# Antibody Fv variants against bacterial acylphosphatase

Target, a bacterial acylphosphatase: MTIIRVHLQIAGRVQGVGYRAFTHQQAQLQGLSGYVRNLADGRVEAVAEGSENAIEALIRACRRGPQLARVDQVQLRLLDATGEFSDFLIRR

Starting Fv, numbered sequentially along each chain: VH: QVQLQQSGPRLVRPSQTLSLTCAISGDSITSNGIYWSWIRQSPSRGLEWLGRTLVISEVLNKYAVSVESRITVNPDTSRNQFTLQLNSVTPEDTALYYCARIPFQGLLDGNSDYWGQGTLVTVSS VL: QSALTQPASVSGSPGQSITISCTGTSSDFGEYANVHWYQQHPDKAPKVLLYEDSKRASGVSSRFSGSKSGNTASLTISGLQAEDQADYHCQSYTSNWRMVFGGGTKLTVL

Predicted complex (target, then binder):
């Protein structure tokens, strides 16, 4: 099983709406490691490592977001995994 | 300008392996955010996606369920090309075969923005 | 059978408007999956016409417009011209991110 990394930047009404908690929950369901955090410009950033199928499921969830979010854009890059994460965390 | 140039045989016997090559110019097979794909077209099935490859350091392939037991897509980064191998062909595999470039910027549901010229492959005795 | 349903053919006279539908089930379109449209003239490869439901590809006339509502996407061509006579294909993704096409629609300009 190949482990990959995705870097996500999510724009829209995505802060203050439970987005990071939602993303954390989805990442744990899929067994992903990494983090999610708010950016100063109002976007949300997530980095996740895991199988291609788990990463695809996370991306799909992030496009939807929690009920109160409006997701206007999801930018992504697929990268090689580094193995640096042991868990999926909400960060500052 | 991106161009996809196809090559390969036009006639293949039943039970043999169909092999086609797609050479890329004006882009790199390792470009971030691009799936390199094979799509075929027949009167009875219309356009049918067969599979794609994504090359980062690792090679990530996905195939259509209907052919996944018989198909291999192989990237060749040194020659900037990718191949289709379809094993155990039958006359049902007779079709016009295209390679295509699919950018997936932001989402995994990108469109096919550049297509090869097409290769008509006939599978018959 | 195709995962996306299109009419096999449509026709219209020069200057008229026509609409080509593309219908799938929820699983056919996947949650939030975009729909793309391709135009294909005889003996030519398909060419992207509209992407992400309604965005026109570079160089595409504003006579071509698209929309999506529920499980149905629509391509509308206004002011039909003879060169619009072609096959039109819709395309989207399954919930497992596999590409799927409609069966195609032959447009005849009368």
């Amino acid at each position: 099983m190949t482990i990959i990394r995705v870097h996500l930047q999510i724009a829209g009404r995505v802060q203050g709406v439970g987005y990071r908690a939602f993303t954390h929950q989805q990442a744990q369901l899929q067994g992903l490691s990494g983090y999610v955090r708010n950016l100063a410009d109002g976007r949300v950033e997530a980095v996740a490592e895991g199988s291609e199928n788990a990463i695809e499921a996370l991306i799909r969830a992030c496009r939807r977001g929690p009920q109160l979010a409006r997701v206007d854009q999801v930018q992504l890059r697929l990268l090689d995994a580094t193995g640096e994460f042991s868990d999926f965390l909400i960060r500052r | 300008q991106v161009q996809l140039q196809q090559s390969g045989p036009r006639l293949v016997r039943p039970s043999q392996t169909l092999s086609l090559t797609c050479a890329i110019s004006g882009d790199s097979i390792t470009s971030n955010g691009i799936y390199w794909s094979w799509i075929r077209q027949s009167p009875s099935r219309g356009l049918e996606w067969l599979g794609r490859t994504l090359v980062i350091s690792e090679v990530l392939n996905k195939y259509a369920v209907s052919v996944e037991s018989r198909i291999t897509v192989n990237p060749d980064t040194s020659r900037n090309q990718f191949t289709l191998q379809l094993n155990s062909v039958t006359p049902e595999d007779t079709a016009l075969y295209y390679c295509a470039r699919i950018p997936f910027q932001g989402l995994l549901d990108g469109n096919s923005d550049y297509w090869g010229q097409g290769t008509l492959v006939t599978v018959s005795s | 059978q195709s995962a996306l349903t299109q009419p096999a053919s449509v026709s219209g006279s020069p200057g008229q408007s026509i609409t080509i539908s593309c219908t799938g089930t929820s699983s056919d379109f996947g949650e939030y999956a975009n729909v793309h449209w391709y135009q294909q003239h005889p003996d030519k490869a398909p060419k992207v016409l509209l992407y992400e439901d309604s965005k026109r590809a570079s160089g595409v006339s504003s006579r071509f417009s698209g929309s999506k509502s529920g499980n149905t996407a629509s391509l509308t061509i206004s002011g039909l011209q003879a060169e619009d006579q072609a096959d039109y294909h819709c395309q989207s993704y399954t919930s497992n991110w596999r590409m799927v096409f409609g069966g195609g629609t032959k447009l005849t300009v009368l």

All structures and outcomes here are computational predictions, assessed at the binding interface rather than measured.

## VH N32D

VH N32, in CDR-H1, grazes target R77 and L78. Swap in aspartate and the Fv ends up a much weaker predicted binder than its parent, the starting design. The candidate cannot be placed reliably on the target, so contacts do not explain the drop.

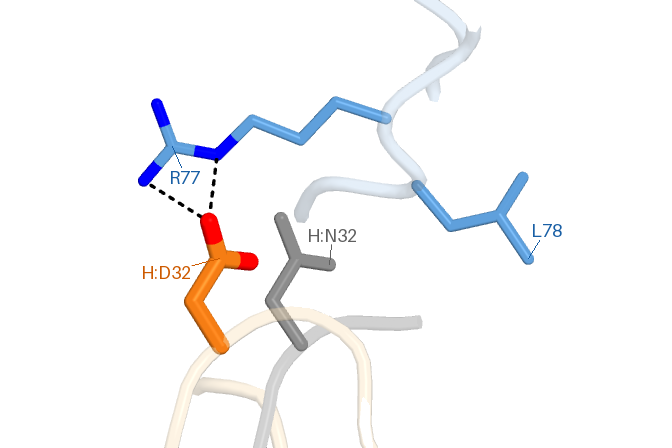
VH N32D beside target R77 and L78, with the old side chain gray, the new one orange and target residues blue. Only one of the repeated predictions is pictured each time, with dashes for its possible hydrogen bonds; the text goes by what most predictions agree on, which may be fewer bonds.

## VL E31W

VL E31, in CDR-L1, forms a salt bridge with target R64. Built from the same parent, the E31W candidate is predicted to be the weaker binder. Its placement is uncertain, but losing the charge pair is a plausible cost.

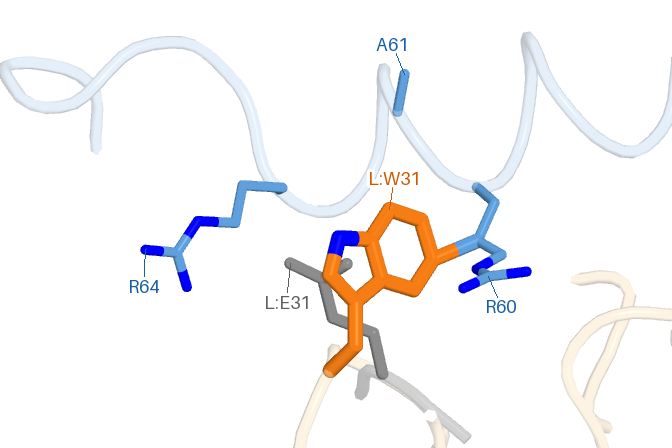
VL E31W with target R60, A61 and R64.

## VH F104L

VH F104, in CDR-H3, rests against the target strand residues L76 and L78. With leucine here, the candidate is a far better predicted binder and becomes the parent.

Leucine keeps both contacts, and its backbone hydrogen-bonds to target R63. The Fv shifts: VH N32 and L54 settle against target L78, and VH Y35 hydrogen-bonds to target E56. Some contacts go, including the salt bridge from VH D109 to target R63. The smaller hydrophobic side chain probably lets the neighboring loops seat better.

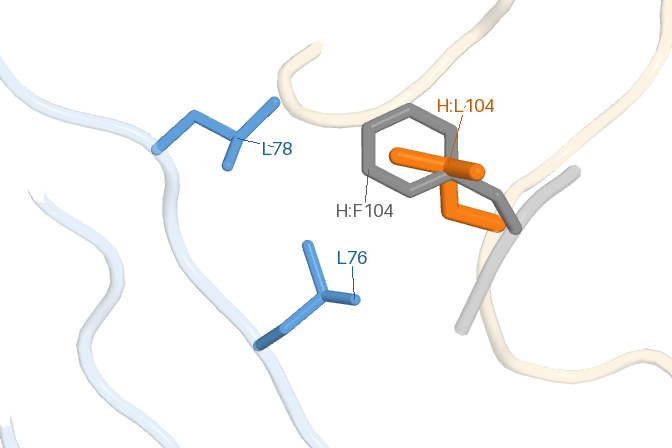
VH F104L with target L76 and L78, the old binder overlaid on the new pose.

## VL A33K

VL A33, in CDR-L1, has no consistent contact with the target. With A33K, predicted binding suffers badly, and the parent stays. Lysine only brushes target R60, while other contacts rearrange and VL Y32 leaves target F22. A long, positive side chain may be unwelcome beside an arginine.

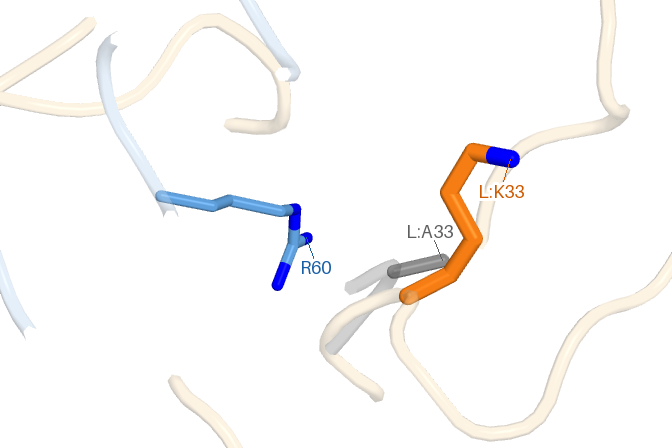
VL A33K with target R60, the old binder overlaid on the new pose.

## VH D113V

VH D113, in CDR-H3, makes no lasting target contact. The candidate bearing D113V outperforms the parent in the prediction and replaces it. Valine makes no lasting contact either, so the interface offers no explanation for the gain.

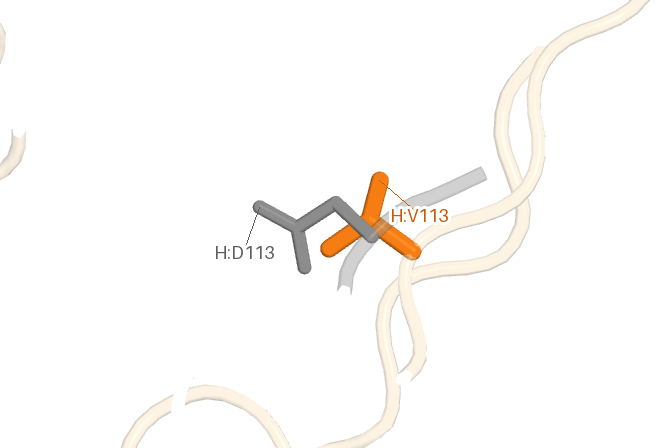
VH D113V, with no target residue near enough to draw.

## VH R52P

VH R52, in CDR-H2, forms a salt bridge with E52 on a target helix. Swap in proline and predicted binding ends up far weaker, so the change is dropped. No reliable pose emerges. Proline removes the positive charge and may also distort the backbone.

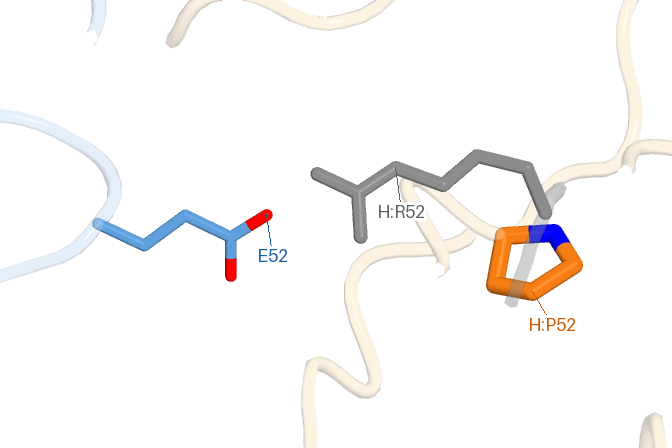
VH R52P with target E52, the candidate overlaid on the parent's pose.

## VH Y35N

VH Y35, in CDR-H1, hydrogen-bonds to target E56. The N35 candidate is predicted to be about as strong as the parent, which stays. Asparagine makes no steady contact, and VH L108 leaves target R63. The tyrosine's hydrogen bond therefore seems dispensable.

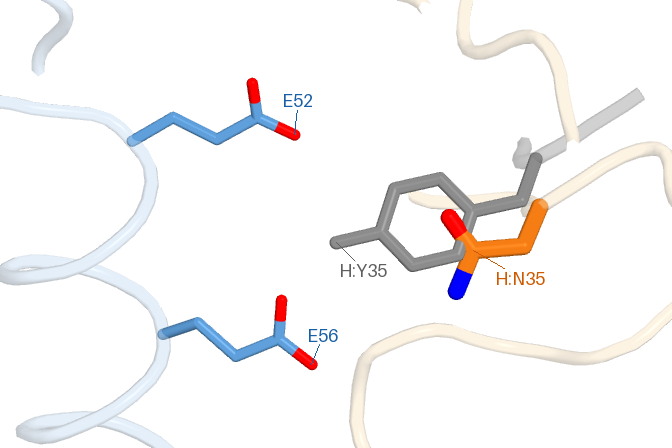
VH Y35N with target E52 and E56.

## VH L104F

In the current parent, VH L104 lies against target I59, L76 and L78. Restoring phenylalanine gives a worse predicted binder, so leucine stays. The ring touches target E56, I59 and L78 but not L76, and VH L60 loses target I4 and E52. Despite new hydrogen bonds elsewhere, the bulkier residue again appears to fit this patch less well.

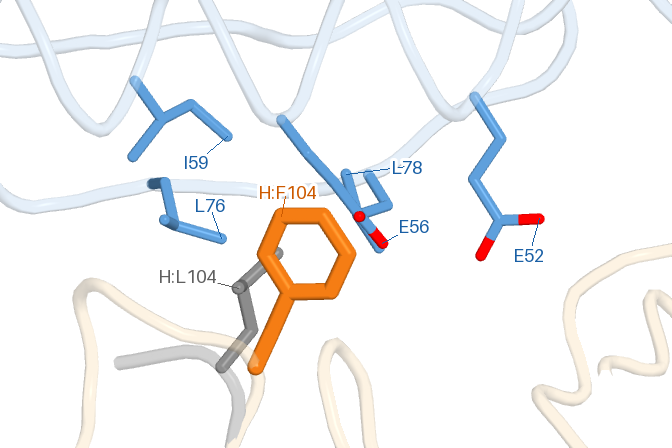
VH L104F with target E52, E56, I59, L76 and L78.

## VL W97L

VL W97, in CDR-L3, covers the target helix residues N53, E56, A57 and R60, and hydrogen-bonds to the backbone of N53. With W97L, modelled binding suffers greatly, and the parent is kept. Leucine reaches only target N53 and E56 and lacks the hydrogen bond. It is probably too small to span this stretch of helix.

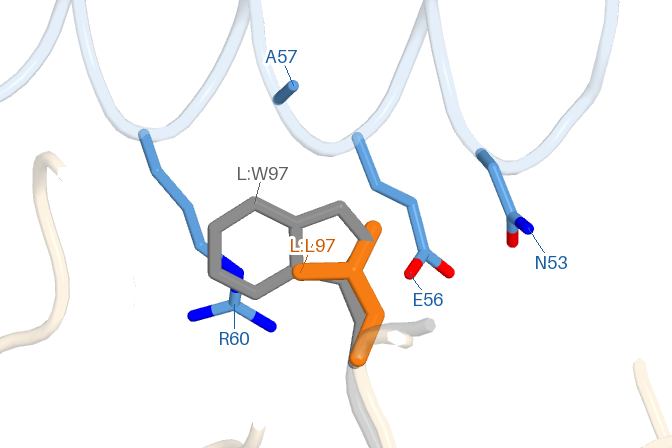
VL W97L with target N53, E56, A57 and R60.

## VL Y32F

VL Y32, in CDR-L1, nestles against target F22, R60, A61 and R64. The candidate bearing Y32F is predicted to perform much like the parent and is not carried forward. Phenylalanine keeps these contacts and adds target Q26, suggesting that the hydroxyl contributes little.

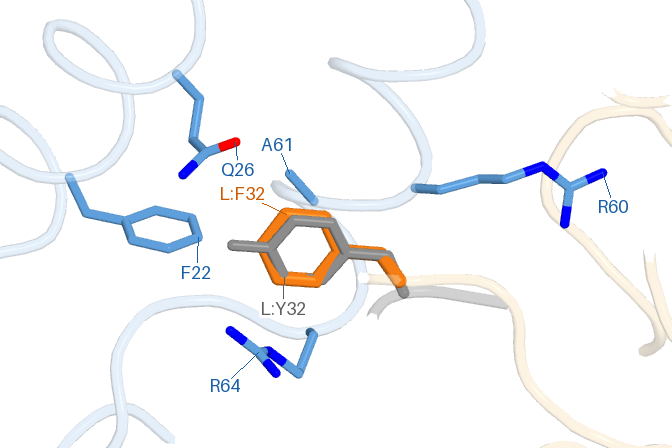
VL Y32F with target F22, Q26, R60, A61 and R64.

## VH S57N

VH S57, in CDR-H2, hydrogen-bonds to D80 in a target loop. Swap in asparagine and the Fv ends up a weaker predicted binder, so serine stays. Asparagine still bonds to target D80 and also leans against it, while VL W97 loses its bond to the backbone of target N53. The local contacts do not explain the drop, though the extra bulk may disturb the fit elsewhere.

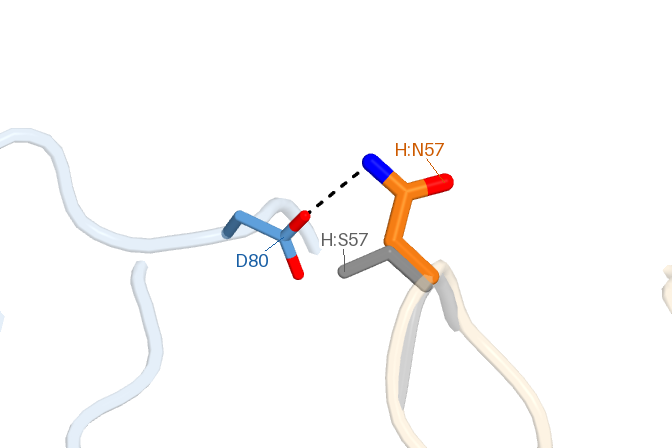
VH S57N with target D80.

## VH I56K

VH I56, in CDR-H2, makes a hydrophobic contact with target I4. The I56K candidate is by far the weaker predicted binder, and the parent stands. Lysine lies along target L78 and forms a salt bridge with target D80, but both this position and VH L60 lose target I4. The new charge pair apparently cannot repay the lost hydrophobic packing.

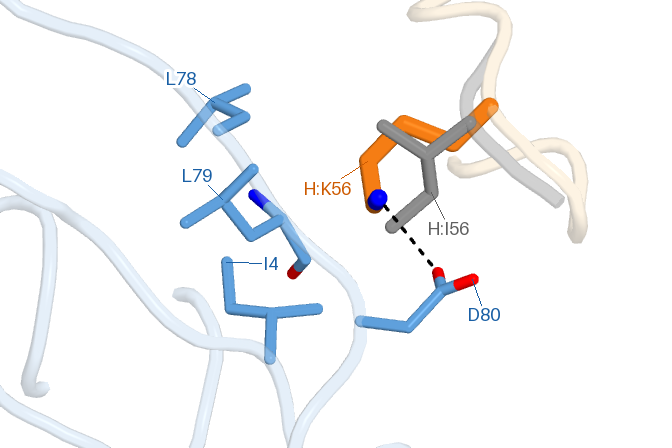
VH I56K with target I4, L78, L79 and D80.

## VL W97Y

This change puts tyrosine in place of VL W97, which spans target N53, E56, A57 and R60. The candidate is about as good a predicted binder as the parent, which keeps tryptophan. Tyrosine covers the same residues without the hydrogen bond to target N53. Taken with the leucine result, this suggests that a broad aromatic face matters more than that bond.

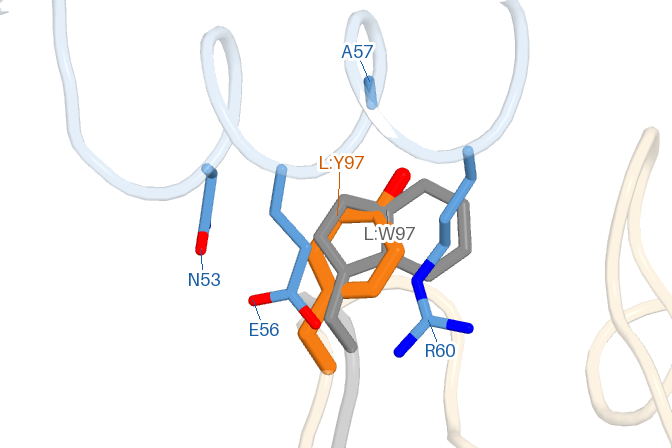
VL W97Y with target N53, E56, A57 and R60.

## VH R52E

VH R52E reverses the charge of the residue that pairs with target E52. Predicted binding suffers severely, and arginine stays. The new glutamate sits close to target E52, so repulsion likely replaces attraction. New links from VH Y35 to target E52 and from VL D53 to target R64 do not compensate. Like proline, glutamate points to a need for positive charge here.

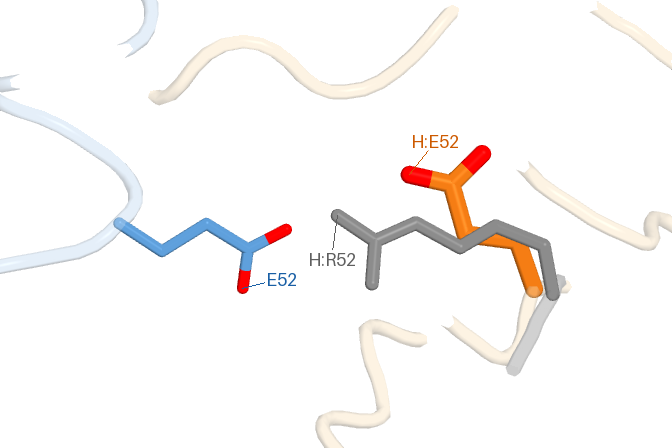
VH R52E with target E52.

## VH G33L

VH G33, in CDR-H1, just reaches target L78. The candidate bearing G33L underperforms the parent by a wide predicted margin and is set aside. Leucine contacts target L76 and L78, but VH N32 loses target L78, VH L108 loses target R63, and VL W97 loses its bond to target N53. A bulky side chain here may wedge other parts of the interface apart.

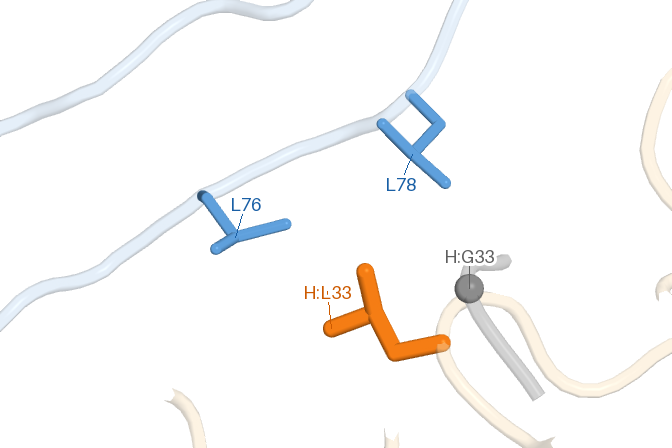
VH G33L with target L76 and L78.

## VH Q105G

VH Q105, in CDR-H3, hydrogen-bonds to the backbone of target V74 and L76. Swap in glycine and the Fv ends up a stronger predicted binder, so the change is kept.

The glycine backbone hydrogen-bonds to target E56, and VH L107 gains contacts with target I59, R63 and V74. In exchange, VH L60, L104 and L108 lose target I4, I59 and R63, respectively. Glycine's flexibility may let the loop take a better-fitting shape.

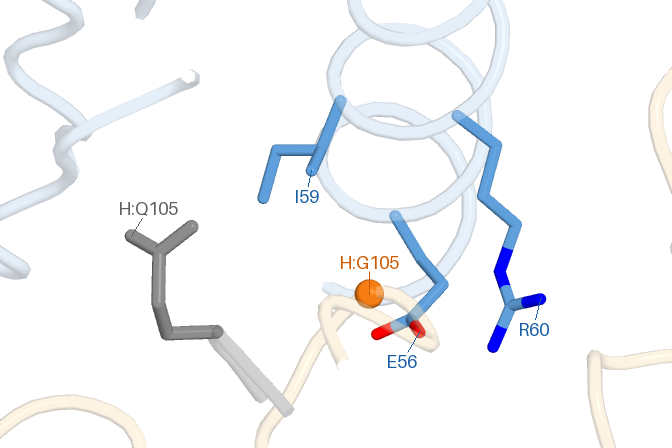
VH Q105G with target E56, I59 and R60, the old binder overlaid on the new pose.

## VH F104L + D113V + Q105G

The best design overall carries VH F104L + D113V + Q105G, with VL unchanged. It is predicted to bind far better than the start, and its interface is modelled with confidence.

Final Fv: VH: QVQLQQSGPRLVRPSQTLSLTCAISGDSITSNGIYWSWIRQSPSRGLEWLGRTLVISEVLNKYAVSVESRITVNPDTSRNQFTLQLNSVTPEDTALYYCARIPLGGLLDGNSVYWGQGTLVTVSS VL: QSALTQPASVSGSPGQSITISCTGTSSDFGEYANVHWYQQHPDKAPKVLLYEDSKRASGVSSRFSGSKSGNTASLTISGLQAEDQADYHCQSYTSNWRMVFGGGTKLTVL

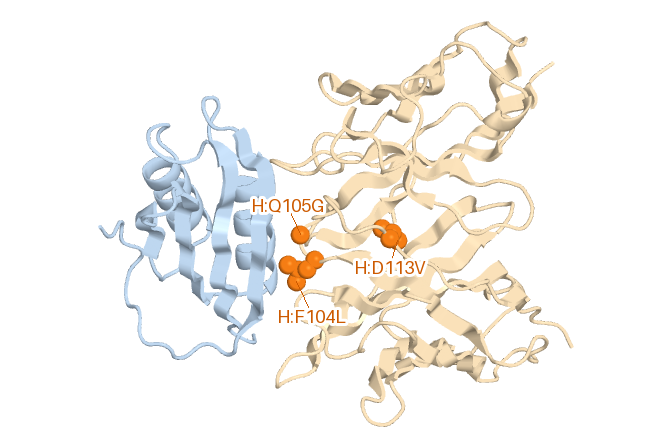
The final complex, with the target pale blue, the binder pale orange and the side chains that differ from the start as orange spheres.

## What the predictions favor

On the target's hydrophobic patch of I59, V74, L76 and L78, the predictions favor a snug fit over added bulk: leucine rather than phenylalanine at VH 104, and glycine at VH 33 and VH 105. VH L107 covers much of this patch, although no candidate changes it. Nearby, they favor hydrophobic isoleucine at VH 56, neutral asparagine at VH 32 and small, polar serine at VH 57. Valine is preferred to aspartate at VH 113, for no evident contact reason.

Along the target helices, they favor complementary charges, with VH R52 facing target E52 and, at least in the starting pose, VL E31 facing target R64. VL 97 needs a broad aromatic side chain, either tryptophan or tyrosine. Tyrosine and phenylalanine serve about equally at VL 32, and VH 35 tolerates asparagine.

The predictions argue against removing those charge pairs, putting leucine at VL 97 or VH 33, placing aspartate at VH 32, or introducing lysine at VH 56 or VL 33. An added salt bridge or hydrophobic contact is no guarantee of better predicted binding when the surrounding fit is disturbed.